# Mutating a minibinder against CutA

The binder covers a patch of the divalent cation tolerance protein CutA, from a Planctomycetota bacterium, where a helix carrying acidic and hydrophobic side chains lies beside two proline-containing loops and a strand with aromatic residues.

Target sequence: MSDSTTNWIQVENLVEISTTFPDDIIADDVAEVLVQRGLVACAQVSGPIQSTYLWKGAYEQCSEHKLCVKTTLERMPAVVDLIRSRHPYEVPEITARRYHWMTEDYASWIIEATKPT

Starting binder, 87 residues: PPQASGEIELVEAGGYKIWVNKKEDENGKVKFTKGVPALGKNKKDFTDEDEKEIREALKELKEEKSDMSEKEIDKLIEKVIKDIRER

A model of the two together, with the target as the first chain:
């Protein structure tokens, strides 16, 4: 029930990791590998998005796809390593945010989905 | 991002997209620093013919877009093939 205190908990060790790729094919491929290896519980690809920035003094504007994954702090180093190794950019955008609140059954699912085998 | 549009190449071969990052070294020579394969949605398996097509495409890119030696591109190619096989 959405109003139950037992269903809405504070979490400490669950994170979202985000990165962007130049197209959906590579984003989808990395998402699939991360899930198949049990490194993340969920991988979500969105886009296209427009990215605007300065790079080595030049104005850049390009279309990208965003990959967002849900996992644990324990798995985060391995997730970041895999993303870096499969990322075509020189300085890829890889960021993380800690979740503070989550429904209990969803939090449990993330933990179970990312347990080492 | 960040990435300049002219610093990355895309090669399509053997049912893969292969993204190649290139950089100018301290001597002004253009080298490939990284090759990253991505599996196409309809790809079923990785065959000897797929591998041959990828090797040929990357060697052609090396000739067209880089100052790399055969030894240098072979090293990059082996990493790409290994990454495909260990996907």
């Amino acid at each position: 029930m959405s109003d139950s205190t037992t269903n809405w908990i504070q979490v400490e060790n669950l994170v979202e990791i985000s990165t962007t790729f130049p197209d959906d094919i590579i984003a989808d491929d990395v998402a699939e590998v991360l899930v198949q290896r049990g490194l993340v519980a969920c991988a979500q690809v969105s886009g296209p998005i427009q990215s605007t920035y300065l790079w080595k003094g030049a104005y850049e504007q390009c279309s990208e796809h965003k990959l967002c994954v849900k996992t644990t702090l324990e798995r985060m180093p391995a997730v970041v390593d895999l993303i870096r190794s499969r990322h075509p950019y020189e300085v890829p955008e890889i960021t993380a945010r800690r979740y503070h609140w989550m429904t209990e059954d969803y939090a449990s699912w993330i933990i179970e989905a990312t347990k080492p085998t | 991002p960040p990435q300049a549009s002219g610093e990355i190449e895309l090669v399509e071969a053997g049912g893969y997209k292969i993204w190649v990052n290139k950089k100018e070294d301290e001597n002004g020579k253009v080298k490939f620093t990284k090759g990253v394969p991505a599996l196409g949605k309809n790809k079923k398996d990785f065959t000897d013919e797929d591998e041959k097509e990828i090797r040929e495409a990357l060697k052609e890119l090396k000739e067209e877009k880089s100052d790399m030696s055969e030894k240098e591109i072979d090293k990059l190619i082996e990493k790409v093939i290994k990454d495909i096989r260990e996907r």

On the target, the helix presents I25, I26, D29, E32, V33 and R37. One loop supplies P22 and D23, another runs from H87 to V91, and the strand carries Y53 and W55. All structures and changes in binding described here come from computation, not experiment. Each mutant is made from, and compared with, the parent sequence, meaning the best design so far.

Mutant 1. K34->F, E86->D and R87->E give a far poorer predicted binder, with no reliable placement on the target. In the parent, binder R87 forms salt bridges with target D29 and E32, so a glutamate there probably meets repulsion. Phenylalanine also cannot replace the hydrogen bonds from binder K34 to the backbone of target R84 and H87.

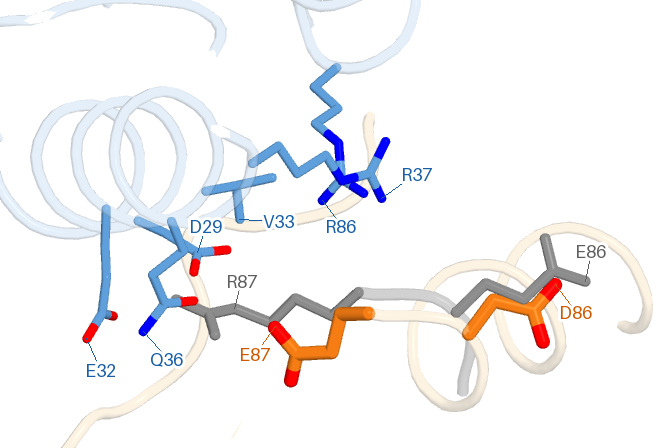
R87->E and E86->D are overlaid on the parent pose near target D29, E32 and R37, with old side chains gray, new ones orange and target residues blue. The close-ups each come from a single predicted structure, whose polar contacts are dashed; only those that persist from model to model count as bonds in the text.

Mutant 2. With V36->T and R87->N, predicted binding is much poorer, and the pose is uncertain. Asparagine lacks the charge and reach that pair binder R87 with target D29 and E32, while threonine adds polarity where binder V36 rests against target R86. Either could contribute.

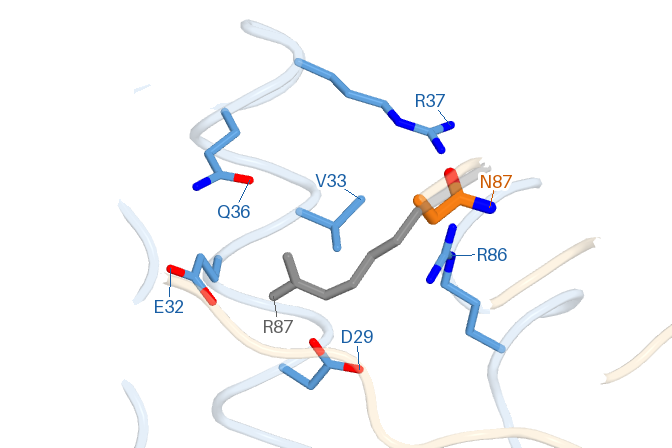
R87->N is overlaid on the parent pose beside target D29, E32 and V33.

Mutant 3. W19->Y and N21->Y make a better predicted binder, which becomes the parent sequence. Binder Y19 keeps the tryptophan's packing against target P22, D23, I26 and P88 and adds a hydrogen bond to D23. Binder Y21 trades a hydrogen bond to the backbone of target P88 for packing and a hydrogen bond with target E90. These gains apparently outweigh the loss of polar contacts from binder Q3 and E7 to target Y53, W55 and K56.

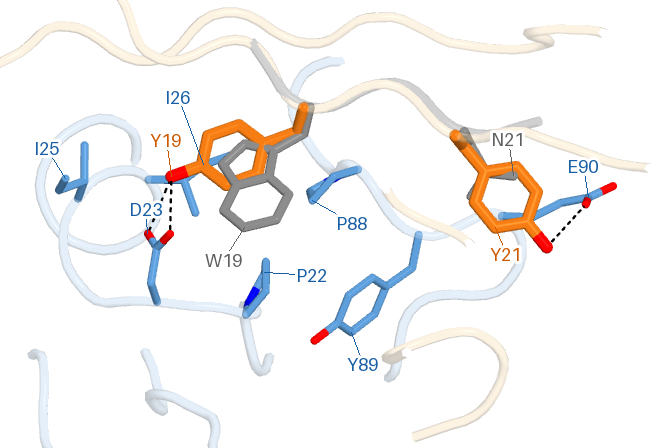
W19->Y and N21->Y are shown with target P22, D23, I26, P88 and E90.

Mutant 4. A38->M with K41->I yields a much poorer predicted binder that has no dependable pose. Binder A38 sits against target I25, I26 and D29, where methionine may not fit. Binder K41 has no lasting target contact, so suspicion falls on position 38, although the two are not tested separately.

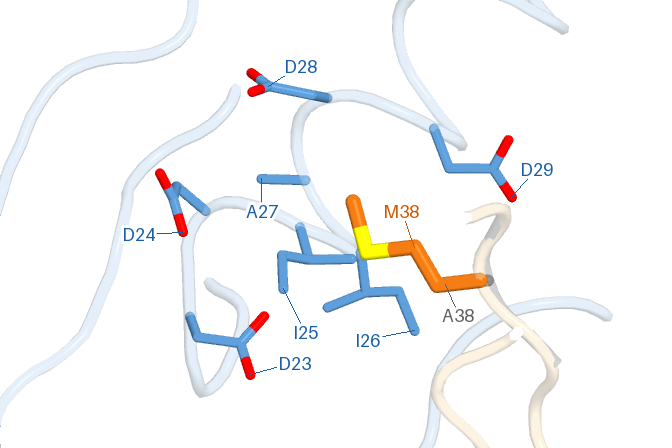
A38->M is overlaid on the parent pose next to target I25, I26 and D29.

Mutant 5. Combining Y19->A and A38->S makes predicted binding far poorer, leaving no convincing complex. Alanine removes the ring that spans target P22, D23, I26 and P88, along with its hydrogen bond. Serine is small, but its hydroxyl may be poorly suited to the nonpolar target I25 and I26.

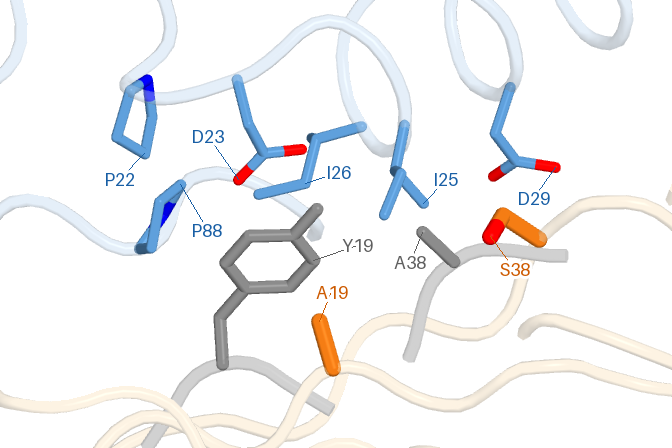
Y19->A and A38->S appear with target P22, D23, I25, I26, D29 and P88.

Mutant 6. The mutant carrying G40->L and E64->K is a better predicted binder, and both mutations are carried forward. Where glycine made no consistent contact, leucine reaches target I25, plausibly burying more hydrophobic surface. Binder Y19 also gains a hydrogen bond to the backbone of target I26. Binder position 64 has no steady contact before or after, so its share is unclear.

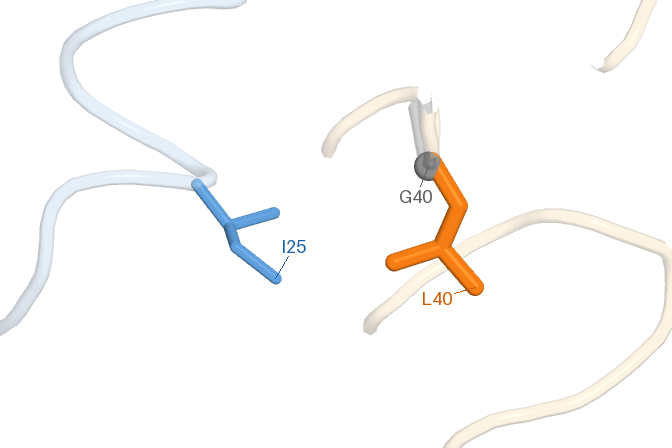
G40->L is shown beside target I25.

Mutant 7. P2->N and K17->R produce a better predicted binder and the next parent sequence. Binder R17 keeps the lysine's salt bridge to target D23 and its packing on I25. Binder N2 only grazes the target, whereas proline packed against target Y53. The contacts do not explain the gain.

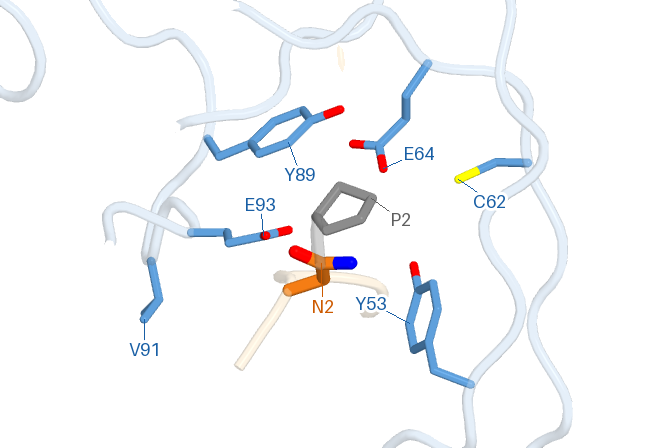
P2->N is shown near target Y53, E64 and V91.

Mutant 8. A far poorer predicted binder results from Y21->E and A38->K, and it cannot be placed with confidence. Glutamate puts a negative charge where the tyrosine bonded to target E90, itself negative. Lysine might seem a partner for target D29, but it is probably too long for the space that binder A38 occupies.

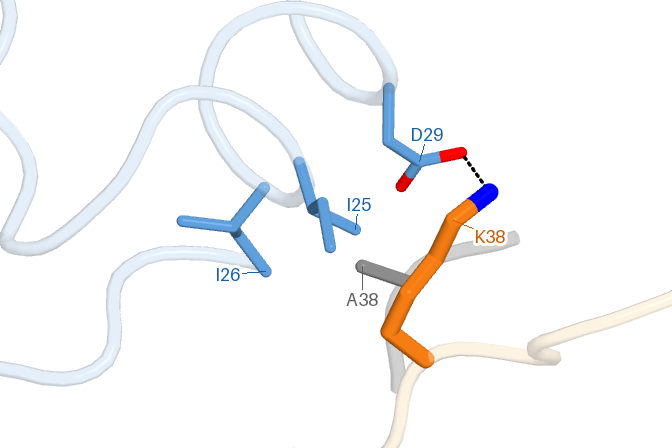
A38->K is drawn with target I25, I26 and D29.

Mutant 9. N2->R, I8->G and K23->E together make a poorer predicted binder. Binder R2 gains packing against target Y89 and V91, but glycine gives up the contact of binder I8 with Y89. At binder position 23, a salt bridge with target E90 becomes a likely repulsion. Binder K34 also loses its hydrogen bond to the backbone of target Y89.

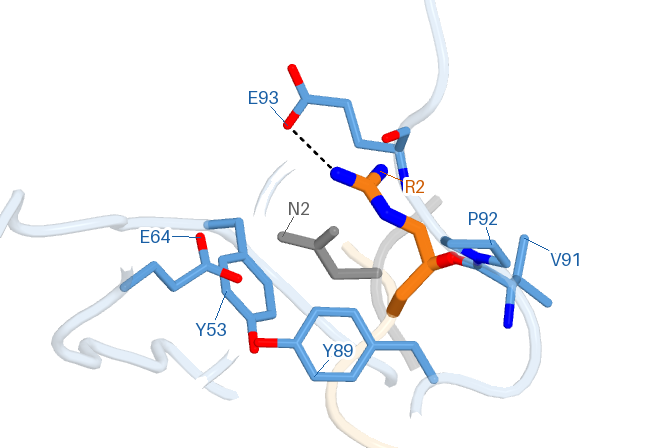
N2->R appears alongside target Y89 and V91.

Mutant 10. Q3->P and L10->P leave predicted binding about the same, so the parent sequence stays. Binder P3 settles against target W55 and V91, which glutamine only brushed, and binder N2 gains hydrogen bonds to the backbone of target E90 and V91. Binder position 10 remains off the interface, but proline may strain its strand and offset these additions.

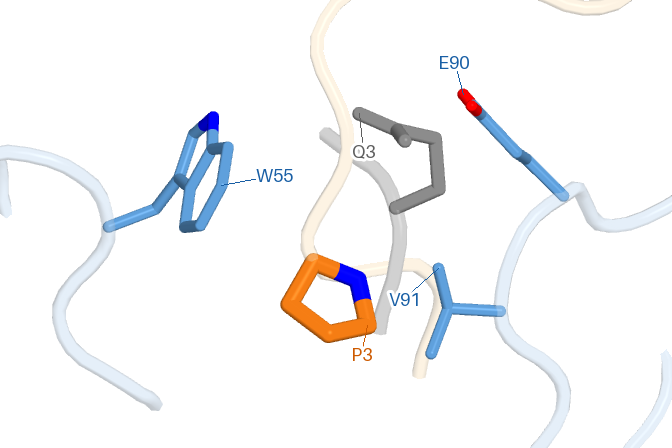
Q3->P is shown with target W55, E90 and V91.

Mutant 11. With A4->Y and Y21->K, the mutant is a comparable predicted binder and is not kept. Binder Y4 finds packing against target P22 and C62, while binder K21 loses the tyrosine's hydrogen bond and packing with target E90 and forms no salt bridge in return. The effects may cancel, or both may be small.

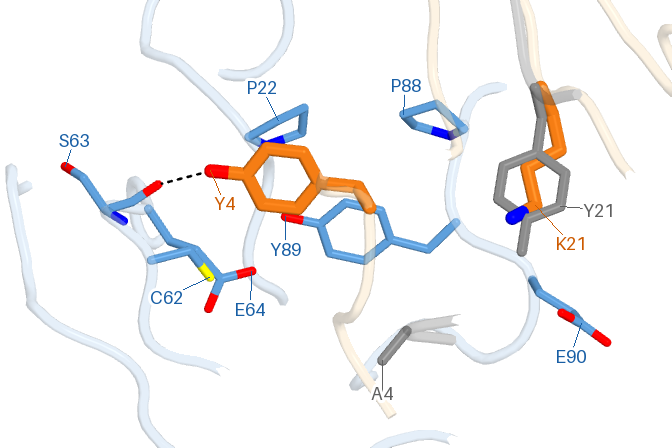
A4->Y and Y21->K appear near target P22, C62, P88 and E90, with the parent overlaid on the new pose.

Mutant 12. A4->G plus A38->I is a much poorer predicted binder. Isoleucine still touches target I26 and D29 but loses I25, and the backbone hydrogen bond from binder L39 to D29 disappears. So do hydrogen bonds from binder K34 to target Y89 and binder E86 to target R37. The branched side chain may push the binder off the helix, while glycine removes only faint contacts.

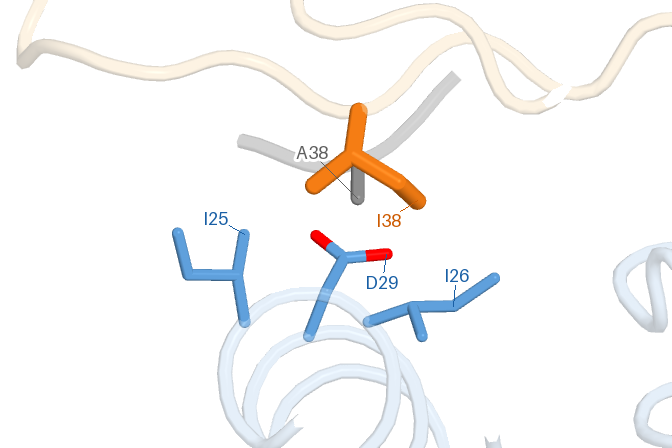
A38->I is shown against target I25, I26 and D29.

Mutant 13. Predicted binding is far poorer after Y19->F and K34->A, and no trustworthy pose emerges. Phenylalanine keeps the ring but lacks the hydroxyl for bonding to target D23 and the I26 backbone. Alanine cannot make the lysine's bonds to the backbone of target H87 and Y89. These polar contacts seem to matter, though their contributions cannot be separated.

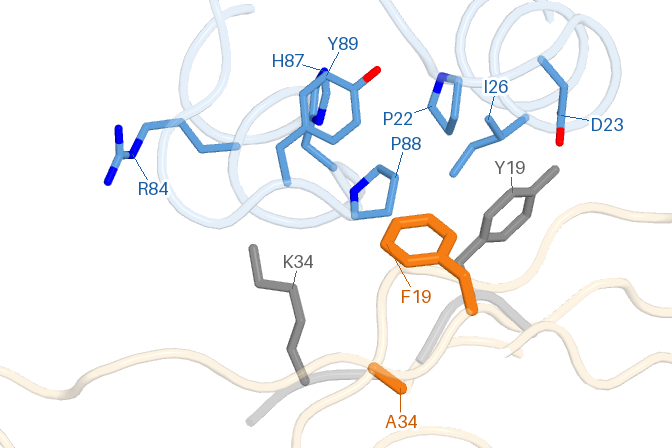
Y19->F and K34->A are overlaid on the parent pose near target D23, I26, H87 and Y89.

Mutant 14. N2->K, A4->P and Y21->P give a better predicted binder, which takes over as the parent sequence. The new residues only skim target W55, E60 and P88, respectively. Binder R87 gains a backbone hydrogen bond to target R86, but the bonds from binder Y21 to target E90 and binder K34 to target Y89 are gone. Contacts offer little explanation, though the prolines might stiffen the binder usefully.

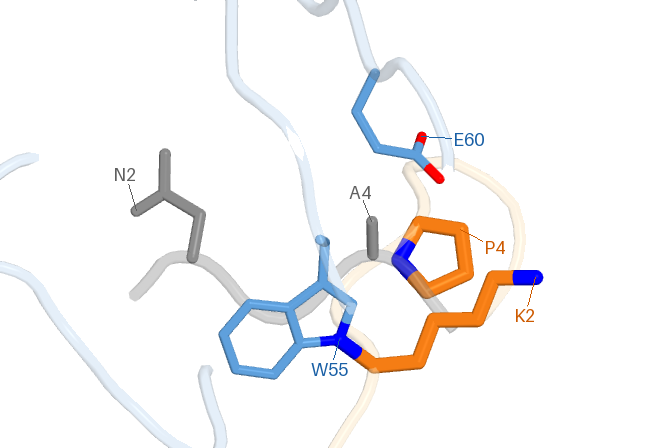
N2->K and A4->P appear near target W55 and E60, with the parent overlaid on the new pose.

Mutant 15. Introducing K2->P, P21->N and K23->E yields a poorer predicted binder. The first two restore starting contacts: packing on target Y53 and a hydrogen bond to the backbone of target P88. However, binder E23 again faces target E90 with a like charge, and binder R87 loses its bond to target R86. The charge reversal, shared with mutant 9, is the likeliest cause.

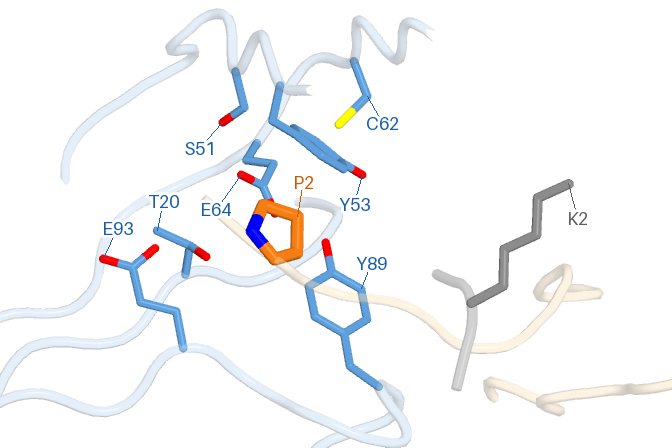
K2->P appears near target Y53, Y89 and E93, with the parent overlaid on the new pose.

Mutant 16. I8->P and E86->D make a far poorer predicted binder. Aspartate retains the backbone hydrogen bond to target R37, but proline loses the packing on target Y89 and may distort the binder's first strand. Contacts from binder V36 to target P88 and binder R87 to target R86 also vanish, and new packing of binder K2 on target P22 and C62 evidently does not compensate.

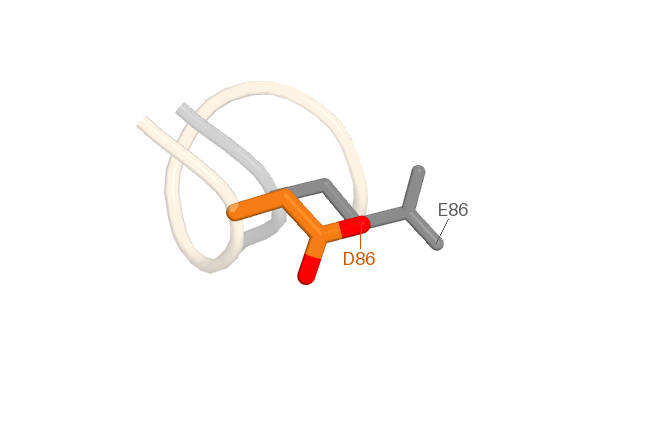
E86->D is shown with no target residue near enough to be drawn.

The best design is mutant 14, a far better predicted binder than the start, with a confidently modelled interface. Relative to the start, it carries P2->K, A4->P, K17->R, W19->Y, N21->P, G40->L and E64->K.

Final binder: PKQPSGEIELVEAGGYRIYVPKKEDENGKVKFTKGVPALLKNKKDFTDEDEKEIREALKELKEKKSDMSEKEIDKLIEKVIKDIRER

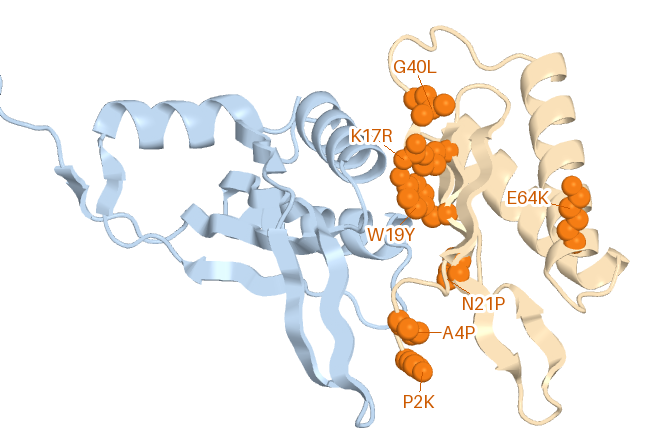
The final complex shows the target in pale blue and the binder in pale orange, with side chains that differ from the start as orange spheres.

The predictions favor a close hydrophobic fit around target I25 and I26, flanked by positive charges, although every mutation was tested alongside others. On the binder, that means tyrosine at 19 for both packing and hydrogen bonding, a small alanine at 38, and leucine at 40, with the backbone of L39 bonded to target D29. Binder R17 pairs with target D23, binder K23 with target E90, and binder R87 with target D29 and E32. Binder I8, K34 and V36 hold the target stretch from R86 to Y89, the lysine by hydrogen bonding and the others by nonpolar packing.

Binder positions 2 to 4 and 21 appear more tolerant. The predictions argue against larger or polar residues at binder position 38, acidic residues facing the target's carboxylates, glycine or proline at 8, and removing the hydrogen-bonding groups at 19 and 34 together.